Interviewer: The target is a bacterial nucleotidyltransferase, with this sequence: MIQIPQKEIEALCKKWKIDNLSLFGSALRKDFSEKSDVDLLFTFSKKVRYGFFELSKIQMELEKLLGRNVDLVSKKGIEASRNHLRREEILKSARVIYEER

The starting minibinder is: MSYEQKKEIQERAEAVRVQTRNLKKHRKNPEAFPQSPEEVVKEGEDYIEFWKNSGLLTPLLEPPFAELEAALEELKKVLQ

Designer: Every structure and binding effect here is computed rather than measured.

Interviewer: Should the E14Q, A15Q, K25H mutant bind worse than the starting design, our baseline?

Designer: Yes, it is predicted to bind worse. On the binder's first helix, Gln14 still touches target Met60, but Gln15 loses alanine's contact with target Phe52. His25 gives up lysine's salt bridges to target Asp37 and Asp71. Either loss could matter, and the baseline stays.

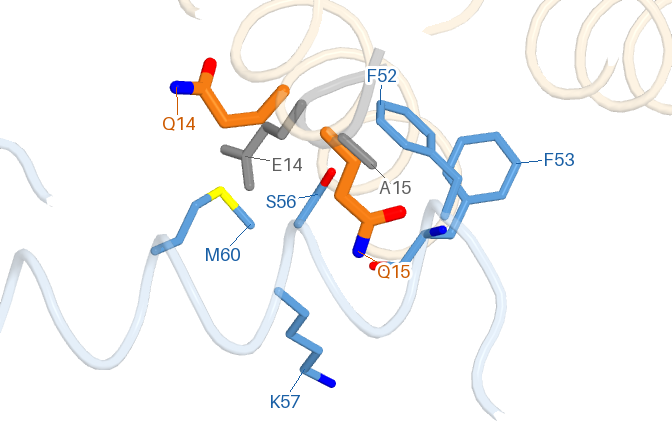
A15Q and E14Q near target Phe52, Phe53 and Met60, with old side chains gray, new ones orange and target residues blue. The close-ups each come from a single predicted structure, whose polar contacts are dashed; the text goes by what most predictions agree on, which may be fewer bonds.

Interviewer: What happens if we go with E14L, K25R and A32P?

Designer: Predicted binding weakens, with no reliable placement on the target. Arginine keeps the charge at binder position 25, while proline stiffens the loop where Ala32 meets target Leu72 and Val73. The effects can't be separated.

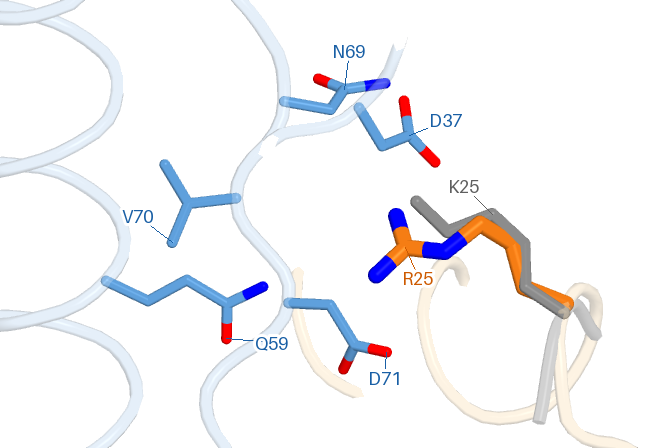
K25R near target Asp37 and Asp71.

Interviewer: Is A15Y, Q19M, Q35E likely to gain or lose affinity?

Designer: It is predicted to gain, and becomes the baseline. Binder Tyr15 trades alanine's packing on target Phe52 and Phe53 for Ser56, Lys57 and Met60, and hydrogen-bonds to the Phe53 backbone. Met19 covers both phenylalanines, where glutamine made no steady contact. In the loop, Glu35 keeps the hydrogen bond to target Phe52's backbone and adds contact with Gly51. Fuller burial of this greasy patch plausibly outweighs the loss of binder Glu11's salt bridge to target Lys57.

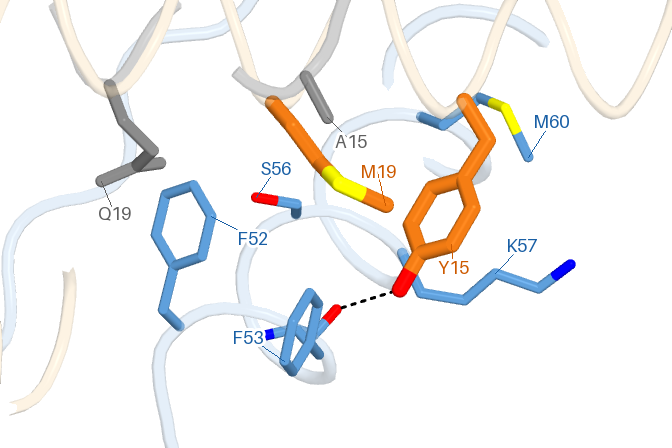
A15Y and Q19M by target Phe52, Phe53 and Met60, with the old binder laid onto the new pose.

Interviewer: Should Y15K bind worse than that baseline?

Designer: Yes, far worse in the prediction, which finds no convincing pose. Lysine removes the ring lying across target Ser56, Lys57 and Met60, and probably puts a positive charge uncomfortably near Lys57.

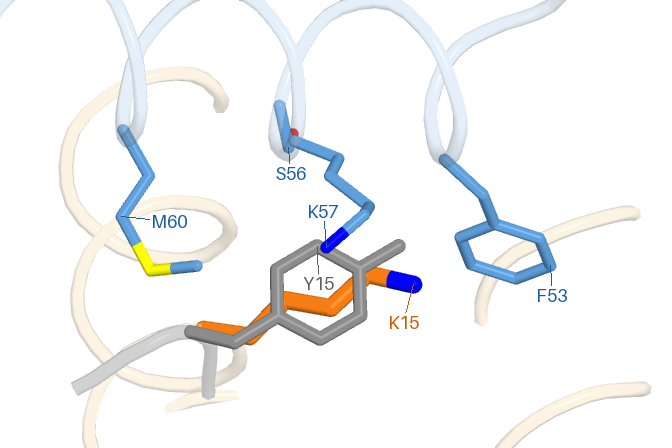
Y15K near target Phe53, Ser56, Lys57 and Met60.

Interviewer: What about F33I, E35A and E43D?

Designer: Modelled binding drops sharply, and the pose becomes uncertain. Binder Phe33 has no steady contact to lose, but Glu35 sits against target Gly51 and Phe52, and Glu43, on the second helix, against Phe53. Shortening those glutamates may leave the patch poorly covered.

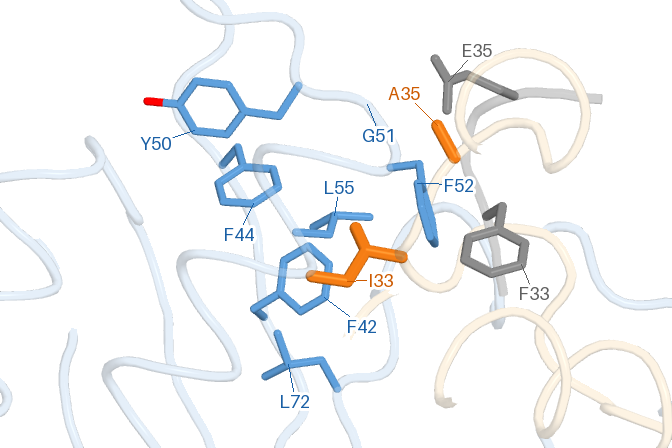
E35A and F33I near target Gly51, Phe52 and Leu55, laid onto the baseline pose.

Interviewer: Would M19Y gain or lose affinity?

Designer: It is expected to lose a great deal, with no dependable pose. The binder's flexible methionine fits against target Phe52 and Phe53, and a rigid ring with a hydroxyl may be too bulky there.

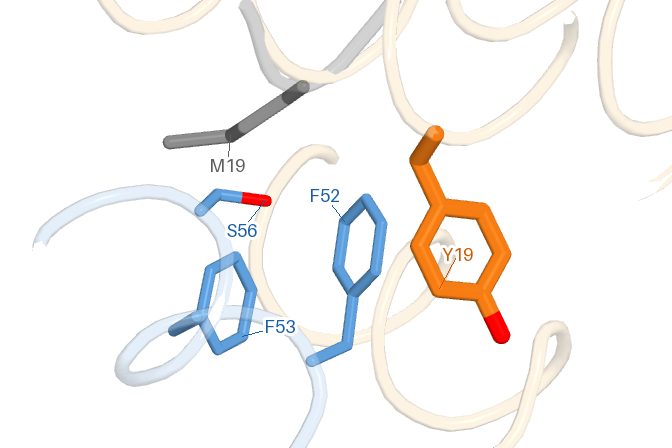
M19Y near target Phe52 and Phe53, laid onto the baseline pose.

Interviewer: Should Y15D, V18Y, E43L bind worse?

Designer: Yes, it should be far worse, and its placement is unresolved. Aspartate removes the binder's Tyr15 ring, Tyr18 may crowd target Ser56, Gln59 and Met60 where valine fits, and leucine replaces Glu43 beside target Phe53. Any of these could contribute.

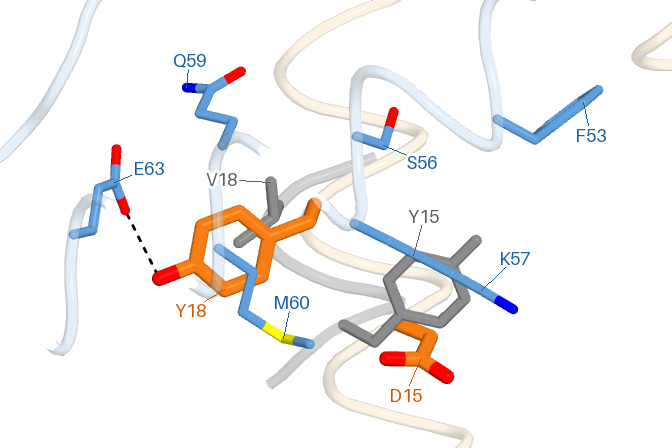
V18Y and Y15D near target Ser56, Gln59 and Met60.

Interviewer: What happens with R21H?

Designer: Predicted binding gets much weaker. Arg21, on the binder's first helix, forms a salt bridge with target Glu63, whereas histidine only grazes Gln59. Being shorter and mostly neutral, it probably lacks both the reach and the charge.

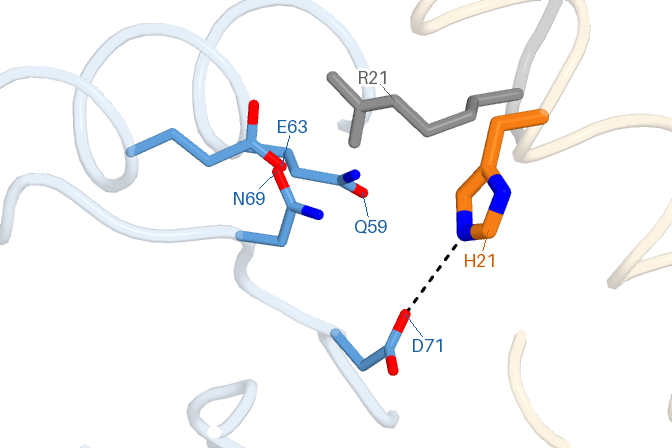
R21H near target Gln59 and Glu63.

Interviewer: How do you assess M19L, F33Y and Y47M?

Designer: Predicted affinity roughly holds, so the baseline stays. Binder Leu19 keeps methionine's contacts with target Phe52 and Phe53 and adds Ser56. Tyr33 gains packing on target Phe52 and Leu55, while Met47 takes over tyrosine's contact with Phe53. Similar hydrophobic cover seems to be enough.

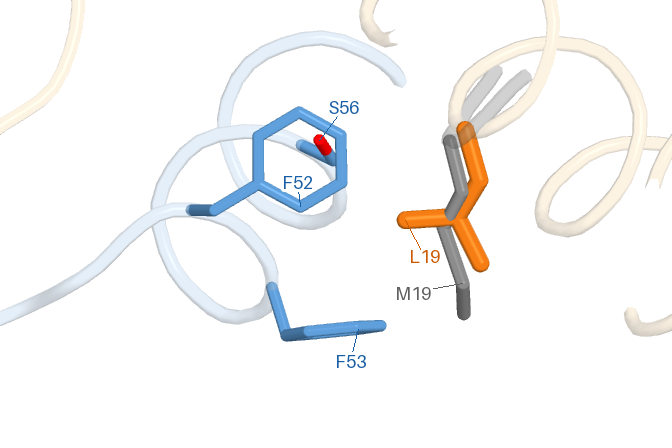
M19L near target Phe52, Phe53 and Ser56.

Interviewer: Should E43A bind worse?

Designer: Yes, much worse by prediction, with no trustworthy pose. Despite its charge, binder Glu43 packs against target Phe53, perhaps through the carbon stem that alanine largely lacks.

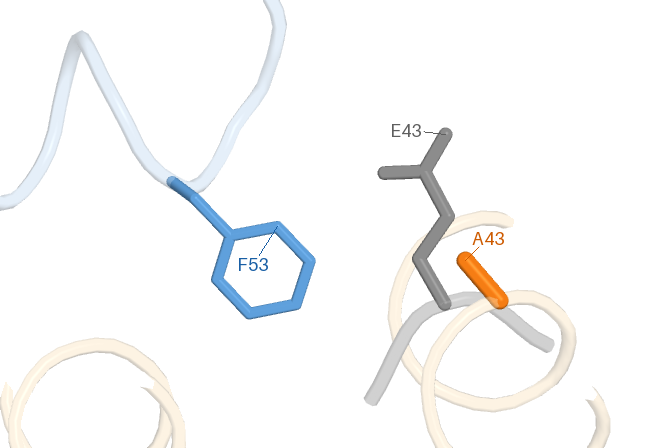
E43A beside target Phe53.

Interviewer: And if we go with V40L?

Designer: Computed binding falls steeply, and no clear pose emerges. Val40, on the binder's second helix, rests on target Phe52. Leucine is also hydrophobic, so shape may be the problem, though the contacts don't establish that.

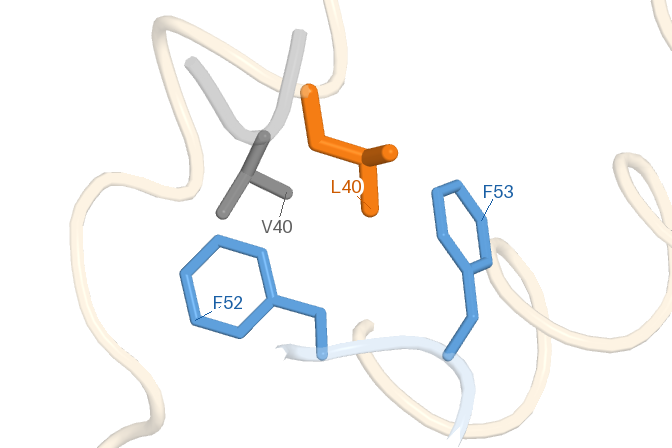
V40L near target Phe52 and Phe53.

Interviewer: Is M19Y, R21H, E43A together likely to gain or lose?

Designer: It is predicted to lose heavily, again without a settled pose. Each mutation is unfavorable alone, and together they alter both the cover over target Phe52 and Phe53 and the partner for Glu63, with no sign of compensation.

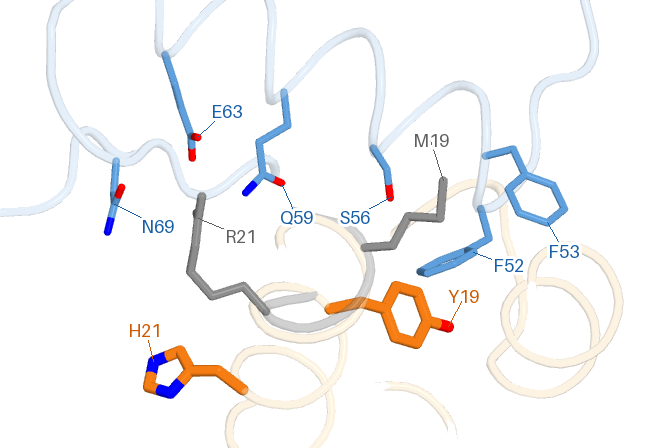
R21H and M19Y near target Phe52, Phe53 and Glu63, laid onto the baseline pose.

Interviewer: Should Y47A bind worse?

Designer: Yes, far worse in the model, which cannot place it reliably. Tyr47, on the binder's second helix, lies against target Phe53. Methionine is tolerated here in the earlier combination, so a sizeable nonpolar surface may matter more than the ring itself.

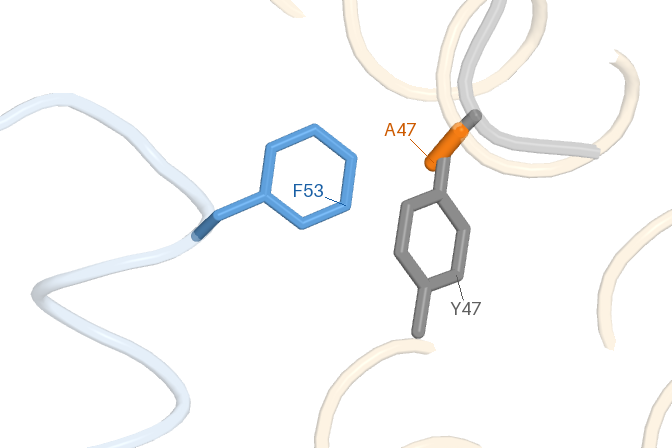
Y47A beside target Phe53.

Interviewer: What do E14D, Y15L and L23S do?

Designer: Predicted binding is much weaker, with the pose in doubt. Binder Glu14 contacts target Met60 and pairs with Lys64, which aspartate may not reach. Leu15 cannot make tyrosine's side-chain hydrogen bond, and Ser23 removes leucine's hydrophobic surface from beside target Phe52. None is tested alone.

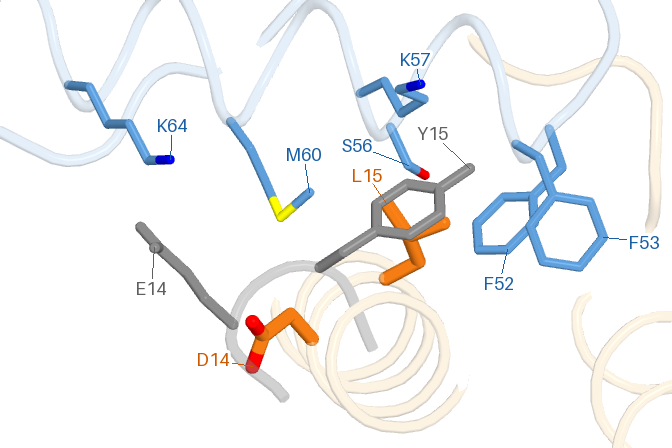
Y15L and E14D near target Phe53, Met60 and Lys64.

Interviewer: Would E14D, M19N, N22Q gain or lose affinity?

Designer: A large loss is expected, with no credible pose. Besides shortening binder Glu14, this puts a short polar group at position 19, facing the target's phenylalanines. Lengthening Asn22 may also upset its hydrogen bonds to target Ser56 and Gln59.

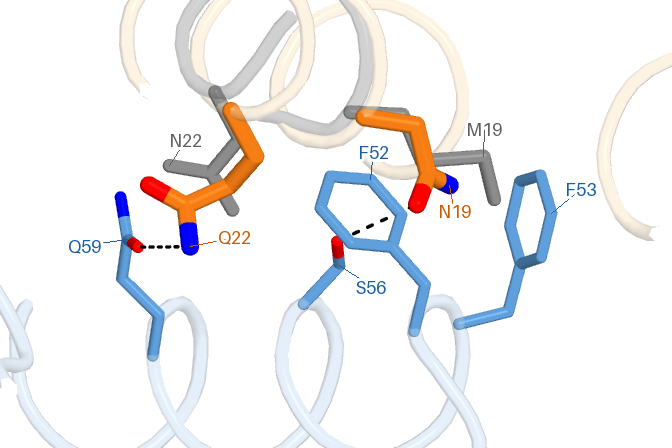
N22Q and M19N near target Phe52, Phe53, Ser56 and Gln59.

Interviewer: Should E11W, Y15Q, V40Y bind worse?

Designer: Yes, it is predicted to be worse. Binder Trp11 packs on target Lys57 and Met60, where glutamate only brushes the surface, and Tyr40 keeps valine's contact with Phe52, so a larger residue can fit there in this setting. Gln15 hydrogen-bonds to target Ser56 but loses tyrosine's contacts with Phe53 and Lys57. Binder Glu14's salt bridge to target Lys64 also goes. The gains apparently don't cover the losses.

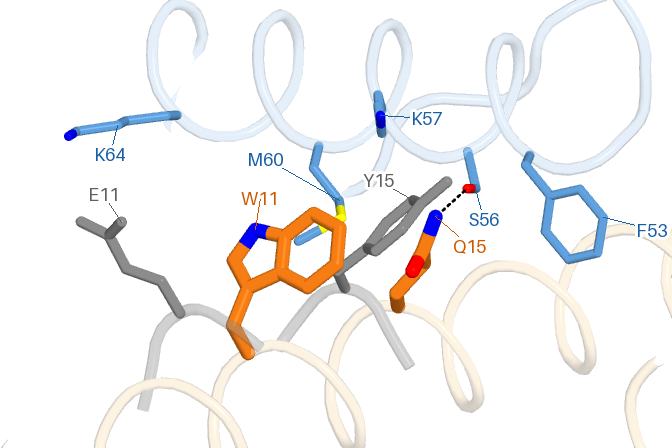
Y15Q and E11W near target Ser56, Lys57 and Met60.

Interviewer: What happens with K6F?

Designer: Predicted binding improves, making this the baseline. Neither side chain at this spot, early in the binder's first helix, steadily touches the target. The binder's loop contacts shift, with Phe33 meeting target Leu55 and Pro34 moving to Gly51, but that doesn't clearly explain the gain.

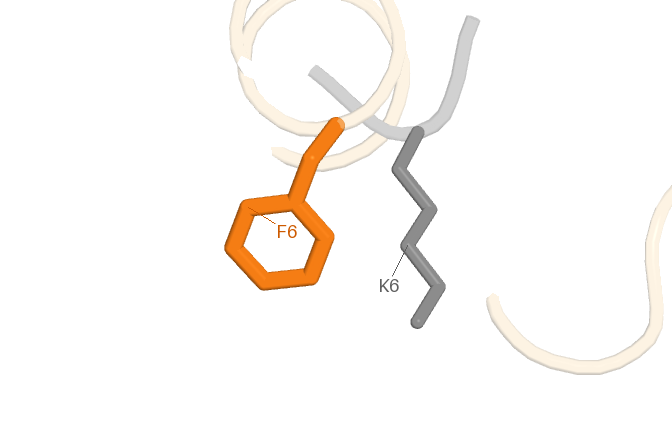
K6F, with no target residue close enough to be drawn.

Interviewer: How do you assess N22G, K25H and A32D?

Designer: They are predicted to gain affinity, and carry forward into the baseline. Binder Gly22 gives up asparagine's hydrogen bonds to target Ser56 and Gln59, and His25 packs on Asp71 instead of forming a salt bridge. Where alanine only skims target Leu55, Asp32 packs on Val73, makes a backbone-to-backbone hydrogen bond with Ser74 and pairs with Arg86. Binder Glu31 also pairs with that arginine. This loop anchoring may outweigh the losses, though no mutant isolates it. K25H also appears in the unfavorable first mutant, so its own effect is unclear.

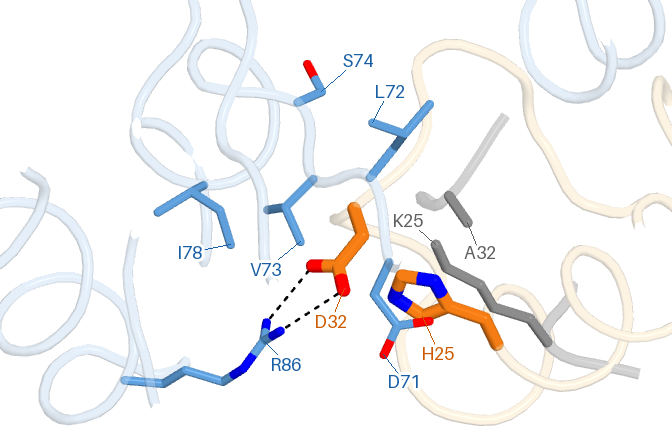
A32D and K25H near target Asp71, Val73, Ser74 and Arg86.

Interviewer: Should E4G bind worse?

Designer: Yes, far worse by prediction, with no reliable pose. Binder Glu4 makes no steady target contact, so the interface offers no explanation. Glycine may destabilize the start of the first helix.

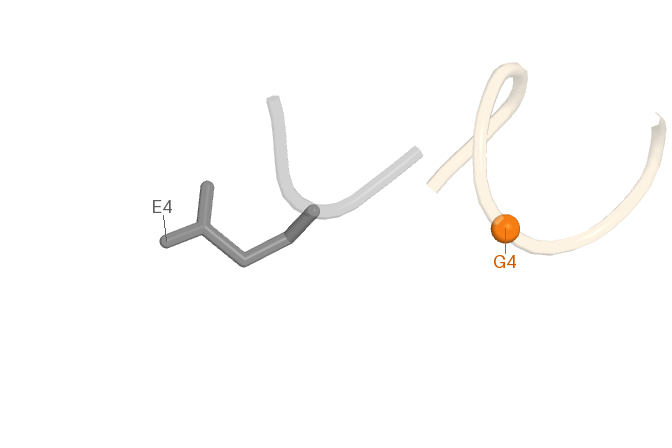
E4G laid onto the baseline pose, with no target residue close enough to be drawn.

Interviewer: Which design comes out best overall?

Designer: The one carrying K6F, A15Y, Q19M, N22G, K25H, A32D and Q35E. It is predicted to bind far better than the start, with a confidently modelled interface. Its sequence is: MSYEQFKEIQERAEYVRVMTRGLKHHRKNPEDFPESPEEVVKEGEDYIEFWKNSGLLTPLLEPPFAELEAALEELKKVLQ

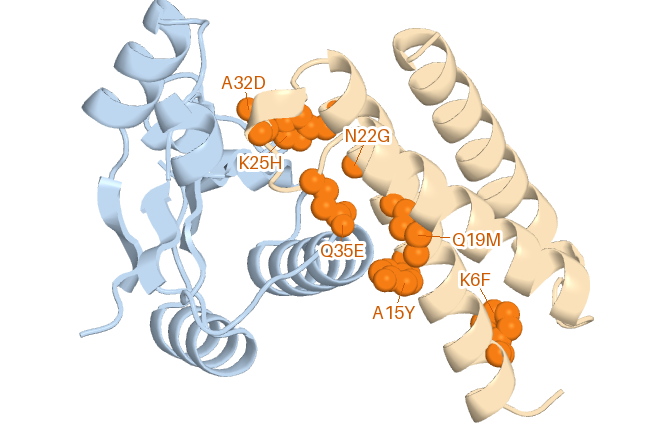
The final complex, with the target pale blue, the binder pale orange and side chains that differ from the start as orange spheres.

Interviewer: What does this target want from a binder?

Designer: The predictions favor close, mostly nonpolar cover over target Phe52 and Phe53. On the binder, that means methionine or leucine at 19, Leu23, Val40, the long stem of Glu43, and tyrosine or perhaps methionine at 47. Tyr15 and Val18 extend the cover toward target Ser56 and Met60, while Glu35 hydrogen-bonds to the Phe52 backbone.

Around that patch, they favor matched charges: binder Arg21 for target Glu63, and an acidic loop, Glu31 and Asp32, for target Arg86, with backbone pairing to Ser74.

They disfavor lysine at binder position 15, tyrosine at 19, leucine at 40, histidine at 21 and alanine at 43 or 47. Glycine at position 4 is also best avoided, even though it lies away from the interface.